# Designing a minibinder for a MYND-type domain-containing protein

The target is a MYND-type domain-containing protein from Xylariales, possibly just one domain of it: MALEAKPQSFQDREFFPSFRDCPHERLWDDRYFVDTDDTSATNRKHWCLLGEIIEANTIVRPRIVAKDFRGDQFVIAFYPDDPNDMPRLLKNFKIGNTITIFYALIHPFLDGTIGVRVEDSDEVLIIPLKLNDVVEMNKEVIKYIPGGNAQRKCHGCDIDKEDLNKCGGCTLFHYCNKDCQTKAWNEKDHKKFCKVLKEKSVRDMHFLNYETYECSITFT

The starting binder has 89 residues: SKRAEYENLLRQAQEIYRIVKEALDRYQADPTPENRIALIRVQYRYLNEDGAGEDENSEEFIRKVIAEVQALIAELEAMIRKFEELIAQ

Predicted complex (target, then binder):
Amino acid sequence: MALEAKPQSFQDREFFPSFRDCPHERLWDDRYFVDTDDTSATNRKHWCLLGEIIEANTIVRPRIVAKDFRGDQFVIAFYPDDPNDMPRLLKNFKIGNTITIFYALIHPFLDGTIGVRVEDSDEVLIIPLKLNDVVEMNKEVIKYIPGGNAQRKCHGCDIDKEDLNKCGGCTLFHYCNKDCQTKAWNEKDHKKFCKVLKEKSVRDMHFLNYETYECSITFT
Amino acid sequence: SKRAEYENLLRQAQEIYRIVKEALDRYQADPTPENRIALIRVQYRYLNEDGAGEDENSEEFIRKVIAEVQALIAELEAMIRKFEELIAQ
């Protein structure tokens, strides 16, 4: 599995901007867009806004207030093309979870707030971890999954060697033996991260080539 | 649990109800430009964020906003009663 791409840092501001640094809906932004023909434009690269959910309301309209890594709060309002997609997401609208919004644009709402308008819920993923824990999980993935070359590092004892056992849950971390697996679970938060990394969508966020856009990432 | 889920939904409905009801009551008691704008923004937030603004100064528009907000209040009152019943089970 992990013989190919190097995992992306979620702290790389080129691909994980703060809310205020996201492109504006009404302004051209050369960082993220390129003209392909006279009549259309397309994305140049992938980008993702991360926010920790601090308020959530599902009653009249799905609406979240989230806080980015700078501490800036922003509104997220949902206008799905297919309303059947929303029940799957709504059960994860919980304070303390991290919402990830690919291709986020700064949107001025008619009620006078500025935030993010989501029409395609397939470009949104909610991770059941606080934002700081998502960043720590990403750092662990980067530290132990070097990409390219196949020499694995044991998550428990940090020894590099080729004959390691792969975690049956997340399929990303490796261990010398059961003692090392237990050490990683107890001392490196692997138990918490493994549960989240079992989800293919969470793994895909790590190994996407953010620099090169061929099509939008989608989550199911 | 189901009880905890219904309690959370009740809290959400009550918060929206409070915001919407206050904006309507303030405008109807004292129709200043500030209270008019506040009521219109509540309607945009919960009912018409996707729609383009109309002539916000017209009497026809504000009557439409009032009617829509009144309908939302009635819907919220019904939701609150329903959640209270479900919690009581």
């Amino acid at each position: 599995m992990a013989l190919e791409a190097k995992p992306q840092s979620f702290q790389d501001r080129e691909f994980f901007p703060s809310f205020r640094d996201c492109p504006h809906e009404r302004l051209w932004d050369d960082r993220y867009f390129v003209d392909t023909d006279d009549t259309s434009a397309t994305n140049r690269k992938h980008w993702c806004l991360l926010g920790e959910i601090i308020e959530a309301n599902t009653i009249v309209r799905p609406r979240i207030v989230a806080k980015d890594f700078r501490g800036d709060q922003f509104v997220i309002a949902f206008y799905p093309d297919d309303p059947n997609d929303m029940p799957r997401l709504l059960k994860n609208f919980k304070i303390g979870n991290t919402i990830t919004i690919f291709y986020a644009l700064i949107h001025p709402f008619l009620d006078g707030t500025i935030g993010v308008r989501v029409e395609d819920s397939d470009e949104v993923l909610i991770i059941p971890l606080k934002l700081n824990d998502v960043v720590e999980m990403n750092k662990e993935v980067i530290k132990y999954i070097p990409g390219g070359n196949a020499q694995r590092k044991c998550h428990g004892c940090d020894i590099d060697k080729e004959d390691l056992n792969k975690c049956g849950g997340c399929t990303l971390f490796h261990y010398c033996n059961k003692d090392c697996q237990t050490k990683a679970w107890n001392e490196k938060d692997h138990k918490k991260f493994c549960k989240v990394l079992k989800e293919k969508s969470v793994r895909d966020m790590h190994f996407l080539n953010y620099e090169t856009y061929e099509c939008s990432i989608t989550f199911t | 649990s189901k009880r905890a889920e219904y309690e959370n939904l009740l809290r959400q409905a009550q918060e929206i109800y409070r915001i919407v009801k206050e904006a309507l009551d303030r405008y109807q008691a004292d129709p200043t430009p500030e209270n008019r704008i506040a009521l219109i923004r509540v309607q945009y937030r919960y009912l018409n964020e996707d729609g383009a603004g109309e002539d916000e100064n017209s009497e026809e528009f504000i009557r439409k906003v009032i009617a829509e907000v009144q309908a939302l209040i009635a819907e919220l009152e019904a939701m609150i009663r329903k959640f209270e019943e479900l919690i009581a089970q």

The target site combines strand residues A56, N57, R63, H107, F109 and R117 with loop residues T58, I59, V60, R61, Y79, L110 and D111. The starting binder's first and third helices meet the stretch from N57 to V60, while its second helix and the following loop face the region around D111. All structures and binding effects here are computed, and experiments would be needed to confirm them.

## Variant 1

Q: Say we put L to F at position 47, in helix 2, into the binder. Is the prediction a gain, a loss or no real change in binding?

A: A large loss. Binder L47 only grazes target R61, yet with phenylalanine the complex cannot be modelled reliably. The rigid ring may fit poorly at the end of this helix. The starting binder remains the best design so far.

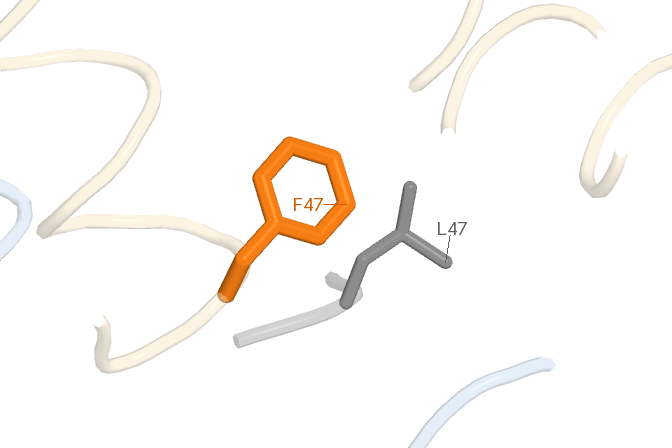
L to F at position 47, laid onto the earlier pose with no target residue near enough to draw; close-ups show old side chains gray, new ones orange and target residues blue. The close-ups each come from a single predicted structure, whose polar contacts are dashed; the text counts only contacts that most of the models share.

## Variant 2

Q: What is your verdict on E to D at loop position 49: tighter, looser or the same predicted binding?

A: Tighter. Binder E49 rests against target Y79 and F109, but lies near the like charge of target D111. Aspartate keeps the aromatic contacts and sheds that pairing. It also forms hydrogen bonds to target H107 and the L110 backbone, and a salt bridge with target R117. Shortening the side chain by one carbon seems to put the same charge among better partners. D49 is carried forward.

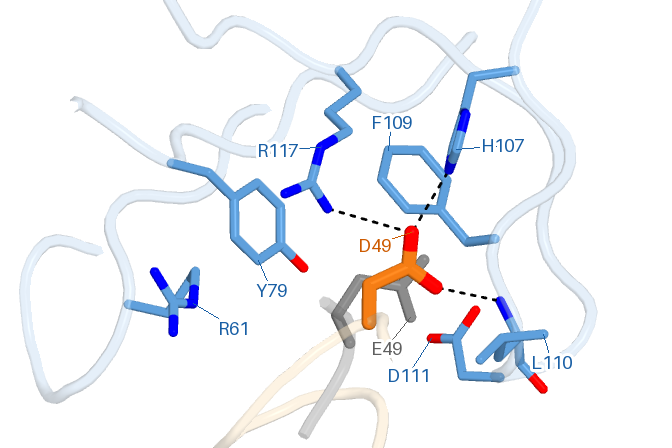
E to D at position 49, with target R61, Y79, H107, F109, L110, D111 and R117.

## Variant 3

Q: How would predicted binding shift if helix 2 took on Y to F at position 44 and Y to G at position 46?

A: It would likely weaken sharply, with no dependable bound arrangement. Binder Y44 lies against target L110 and D111, and Y46 brushes target V60 and R61. Phenylalanine removes a hydroxyl, while glycine removes a whole side chain and tends to loosen helices. Either could be responsible, and both are dropped.

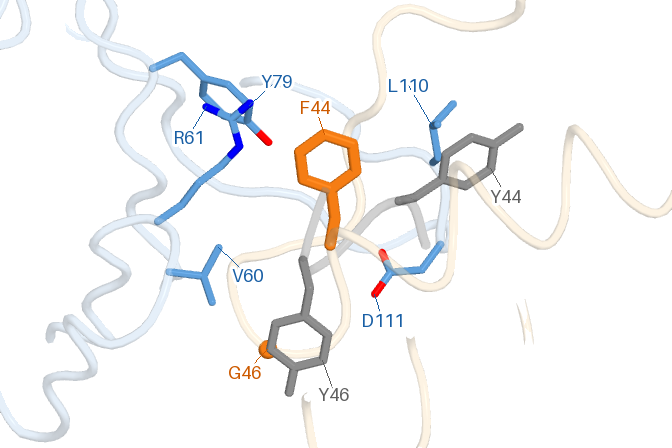
Y to F at position 44 and Y to G at position 46, with target V60, R61, Y79, L110 and D111.

## Variant 4

Q: Say we introduce A to E at loop position 52. Does the model give a gain, a loss or no real change?

A: A large loss, leaving the binder's placement uncertain. Binder A52 makes no consistent contact with the target, so contacts do not explain this. Another negative charge in an already acidic loop might disturb its shape. A52 stays.

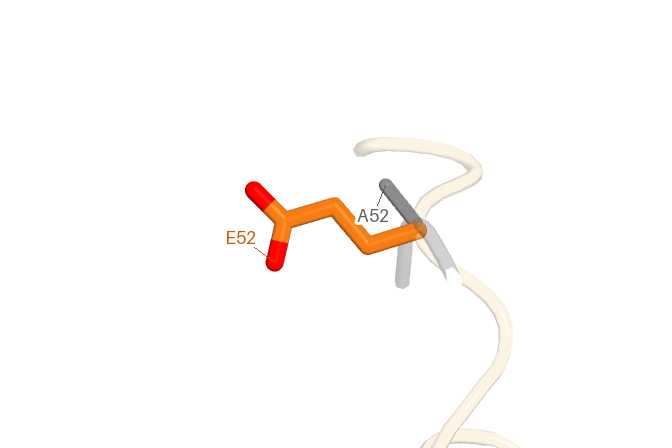
A to E at position 52, overlaid on the earlier pose, with no target residue close enough to show.

## Variant 5

Q: Your verdict on E to A at position 85, in helix 3: is binding predicted to be tighter, looser or the same?

A: Much looser. Binder E85 has no lasting contact with the target, yet the alanine variant finds no convincing way to dock. The interface offers no explanation, and E85 is kept.

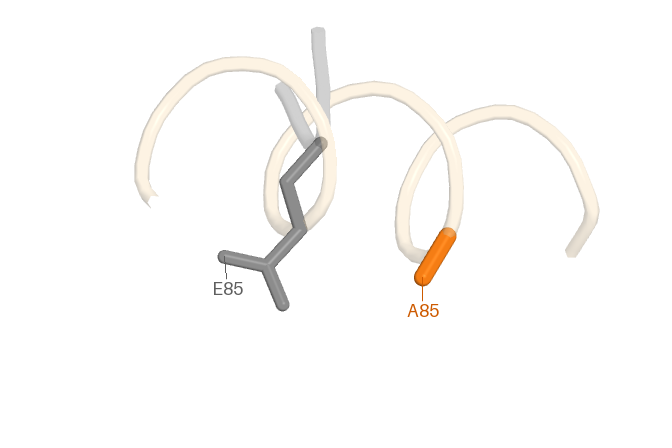
E to A at position 85, overlaid on the earlier pose, with no target residue nearby.

## Variant 6

Q: How would computed binding shift with L to R at position 76, in helix 3?

A: It would probably weaken greatly. Binder L76 lightly touches target I59 and V60, and with arginine the bound position becomes uncertain. These hydrophobic neighbours offer nothing to balance a charge, and the longer side chain may also lack room. The mutation is discarded.

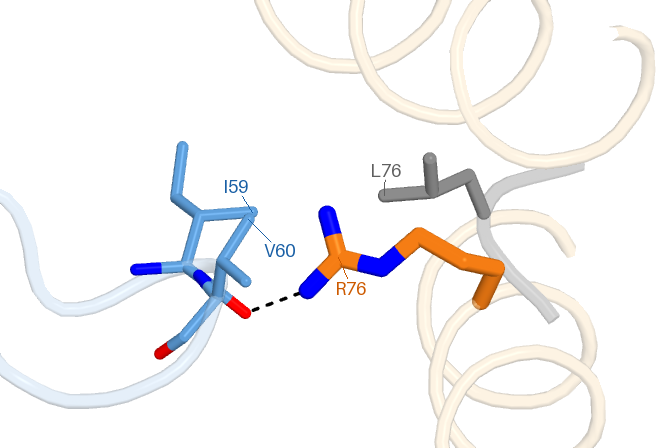
L to R at position 76, with target I59 and V60.

## Variant 7

Q: Suppose we make R to K at position 45, in helix 2. Gain, loss or no real change in predicted binding?

A: A large loss. Binder R45 lies against target R63 and D111, forming a salt bridge with D111 despite the like charge of R63. Lysine keeps the positive charge, but yields no reliable complex. Arginine's reach and flat tip, which can stack against another arginine, may matter more than charge alone. R45 stays.

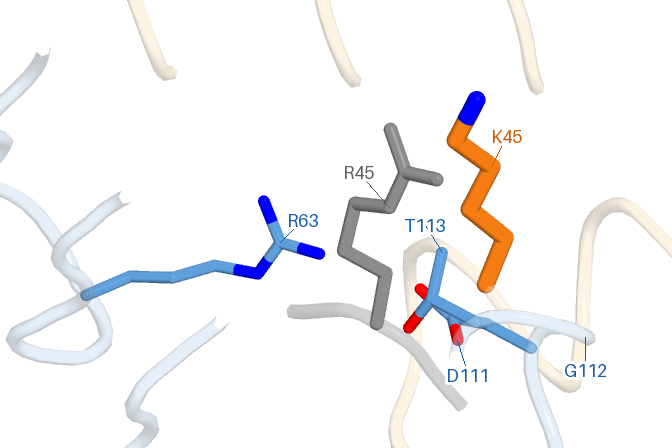
R to K at position 45, laid onto the earlier pose, with target R63, D111, G112 and T113.

## Variant 8

Q: Tighter, looser or the same: what is the predicted verdict on A to H at position 13, in helix 1?

A: Far looser. Binder A13 just reaches target I59, and with histidine the model cannot settle the binder on the site. A bulky, polar ring probably crowds the space that I59 occupies. Alanine is retained.

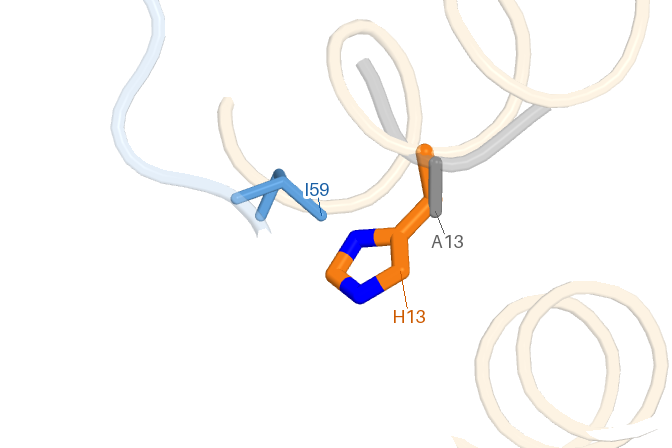
A to H at position 13, with target I59.

## Variant 9

Q: How would modelled binding change if the binder took on R to L at position 41, in helix 2?

A: It would likely fall steeply, with no trustworthy docking. Binder R41 leans on target D111. Although they form no salt bridge, a long, positive side chain plausibly suits this acidic neighbour better than a short, greasy one. R41 stays.

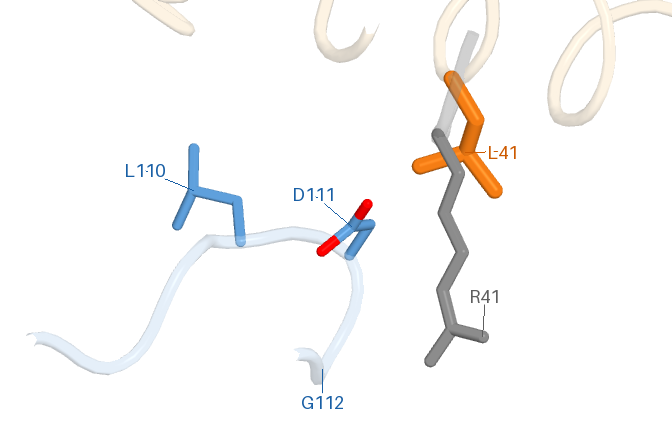
R to L at position 41, with target L110, D111 and G112.

## Variant 10

Q: Say we combine Y to L at position 44, in helix 2, with D to I at loop position 49. Is a gain, a loss or no real change expected?

A: A large loss, and the complex becomes uncertain. Leucine replaces the binder ring that meets target L110 and D111. Isoleucine cannot reproduce the hydrogen bonds from D49 to target H107 and the L110 backbone, or its salt bridge with R117. Losing those is a plausible cause, but this variant cannot separate the two mutations. Neither is kept.

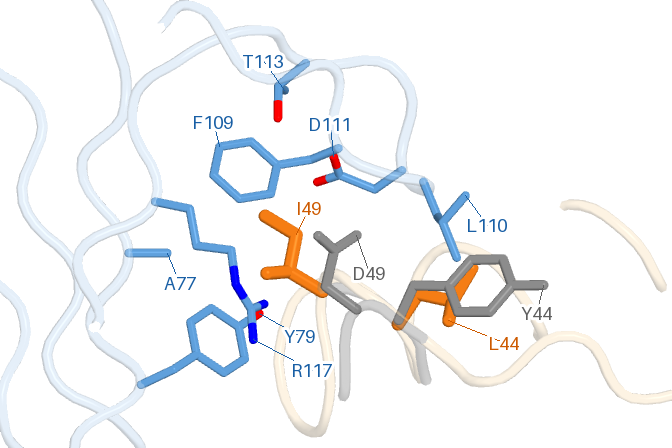
Y to L at position 44 and D to I at position 49, with target A77, Y79, F109, L110, D111, T113 and R117.

## Variant 11

Q: What is your verdict on Q to T at position 12, in helix 1: tighter, looser or the same in the model?

A: Much looser. Binder Q12 lies along target N57 and hydrogen-bonds to the T58 backbone. The threonine variant has no well-defined bound position. Threonine is polar too, but probably too short to reach that backbone, and its branching is less comfortable in a helix. Q12 remains.

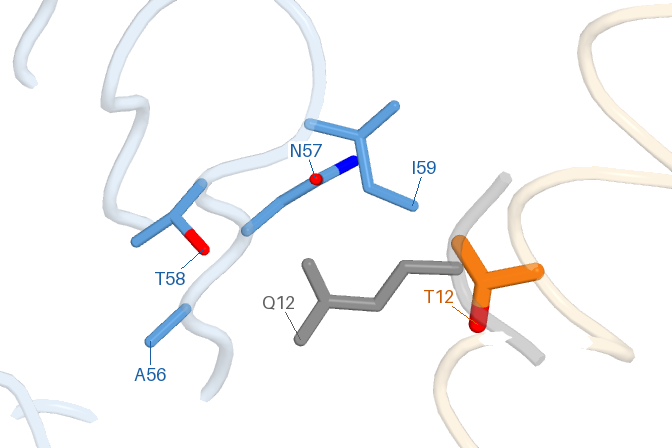
Q to T at position 12, with target A56, N57, T58 and I59.

## Variant 12

Q: How would predicted binding respond to L to F at position 76, in helix 3?

A: It would probably weaken a great deal. Where binder L76 only skims target I59 and V60, phenylalanine presses against both. Binder M79 also gains contact with I59, but binder L72 loses its contact with V60. The ring may shift how the helix sits, although the contacts alone do not account for so large a drop. Since arginine also fared badly, leucine's size may be what suits this spot. L76 stays.

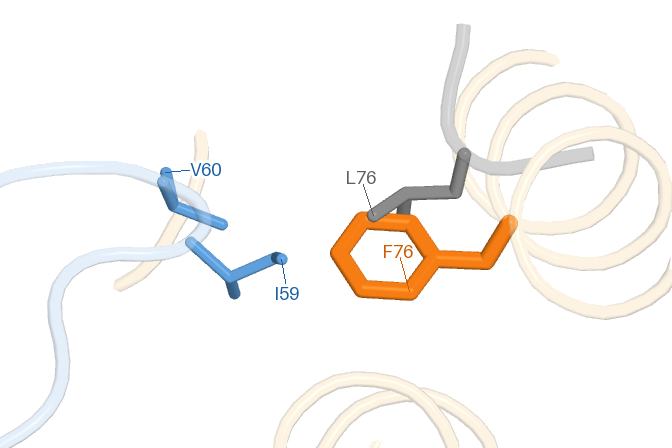
L to F at position 76, with target I59 and V60.

## Variant 13

Q: Say we place L to D at position 47, in helix 2. Does the prediction show a gain, a loss or no real change?

A: A large loss, with no credible bound arrangement. In the best design so far, binder L47 hydrogen-bonds to target R61 through its backbone, so an acidic side chain is not needed for that link. With both aspartate and phenylalanine faring poorly, leucine may help hold the local backbone in place. It is retained.

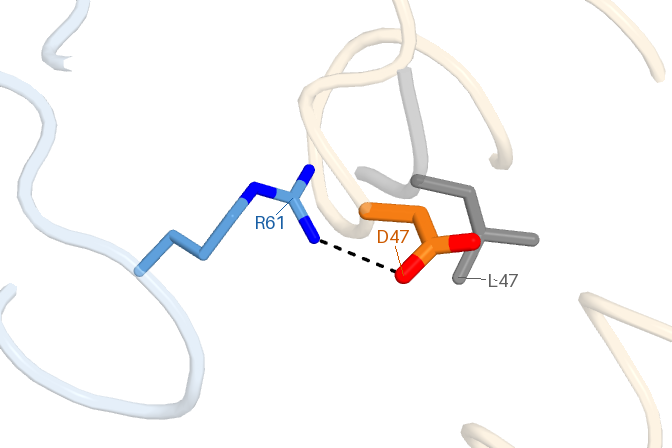
L to D at position 47, with target R61.

## Variant 14

Q: Your verdict on I to N at position 16, in helix 1: tighter, looser or the same computed binding?

A: Tighter. Binder I16 sits against target N57 and I59. Asparagine instead hydrogen-bonds to N57 and to the I59 backbone. Elsewhere, binder R45 loses its salt bridge with target D111, yet the design still improves. Even a hydrophobic target residue has a polar backbone, and the amide appears well placed to use it. N16 joins D49 in the best design so far.

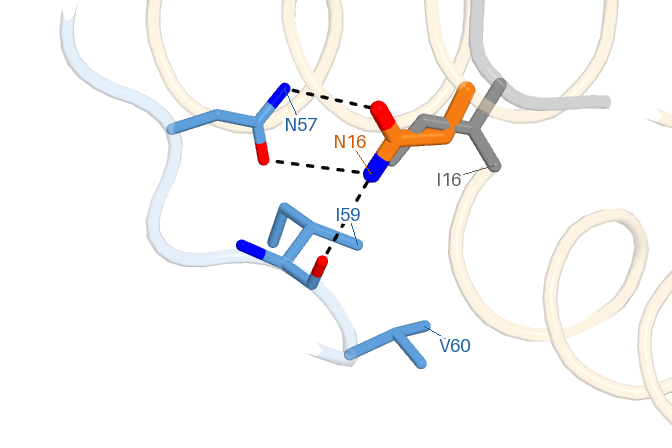
I to N at position 16, with target N57, I59 and V60.

## Variant 15

Q: How would predicted binding shift if helix 1 took on E to T at position 15 and R to A at position 26?

A: It would probably strengthen. Neither binder position holds a steady contact with the target before or after, so the interface does not explain the gain. The effect may be indirect, and neither mutation can be credited alone. Both are carried forward.

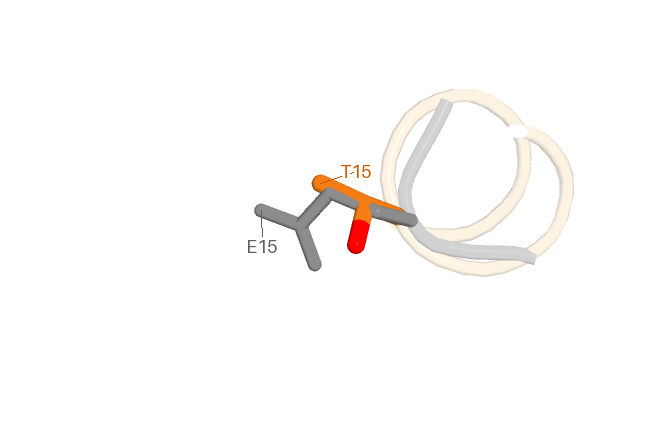
E to T at position 15, with no target residue close enough to draw.

## Variant 16

Q: Suppose we make L to I at position 9, in helix 1. Gain, loss or no real change in modelled binding?

A: A large loss. Binder L9 nestles against target I59, whereas the isoleucine variant cannot be placed with confidence. The two side chains are equal in size, but isoleucine branches nearer the backbone, which may spoil the fit or strain the helix. L9 stays.

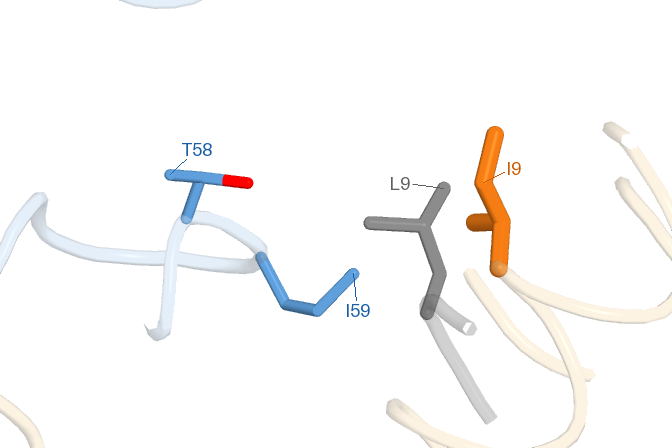
L to I at position 9, with target T58 and I59.

## Variant 17

Q: What is your verdict on A to E at position 13, in helix 1: is binding expected to be tighter, looser or the same?

A: Far looser. Binder A13 sits snugly against target I59 in the best design so far, and glutamate leaves the docking unresolved. Like histidine, it is larger and more polar than alanine, suggesting that this spot needs a small, nonpolar side chain. A13 is kept.

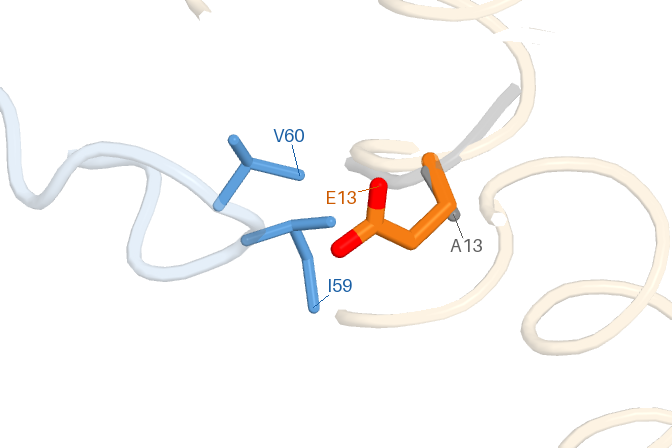
A to E at position 13, laid onto the earlier pose, with target I59 and V60.

## The final design

The best design overall is variant 15: SKRAEYENLLRQAQTNYRIVKEALDAYQADPTPENRIALIRVQYRYLNDDGAGEDENSEEFIRKVIAEVQALIAELEAMIRKFEELIAQ

It carries E to T at position 15, I to N at position 16, R to A at position 26 and E to D at position 49. It is predicted to bind far better than the starting design, with a confidently modelled interface.

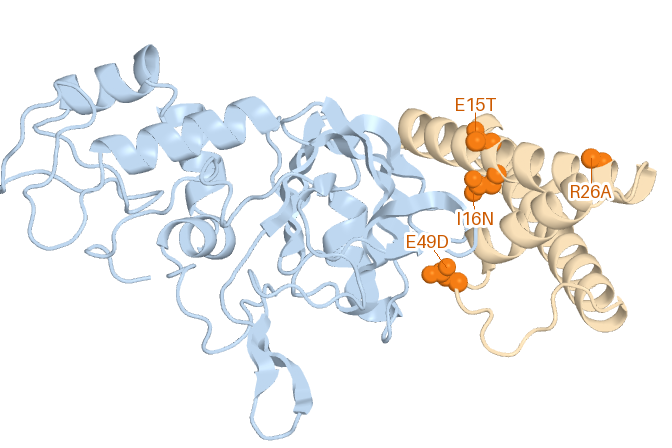
The whole final complex, with the target pale blue, the binder pale orange and side chains that differ from the start as orange spheres.

## What this target wants

The predictions favor closely fitted hydrophobic side chains around target I59 and V60. Binder L9, A13 and F83 meet I59, while Y46, L72 and L76 meet V60. Avoid extra bulk or charge at positions 13 and 76, and branching near the backbone at position 9.

Beside that patch, they favor amides that reach the target's polar groups. Binder Q12 hydrogen-bonds to target T58 and the A56 backbone, and N16 to target N57 and the I59 backbone.

Across the site, they favor a short acid at binder position 49, where it can reach target H107, R117 and the L110 backbone. Near target D111, they favor keeping binder R41 and R45, along with Y44, though that tyrosine was only changed alongside other mutations. Leucine is preferred at position 47, whose backbone meets target R61.

Finally, the predictions argue against assuming that a similar side chain or a non-contacting position is safe to change: lysine at 45, glutamate at 52 and alanine at 85 each bring a large computed loss.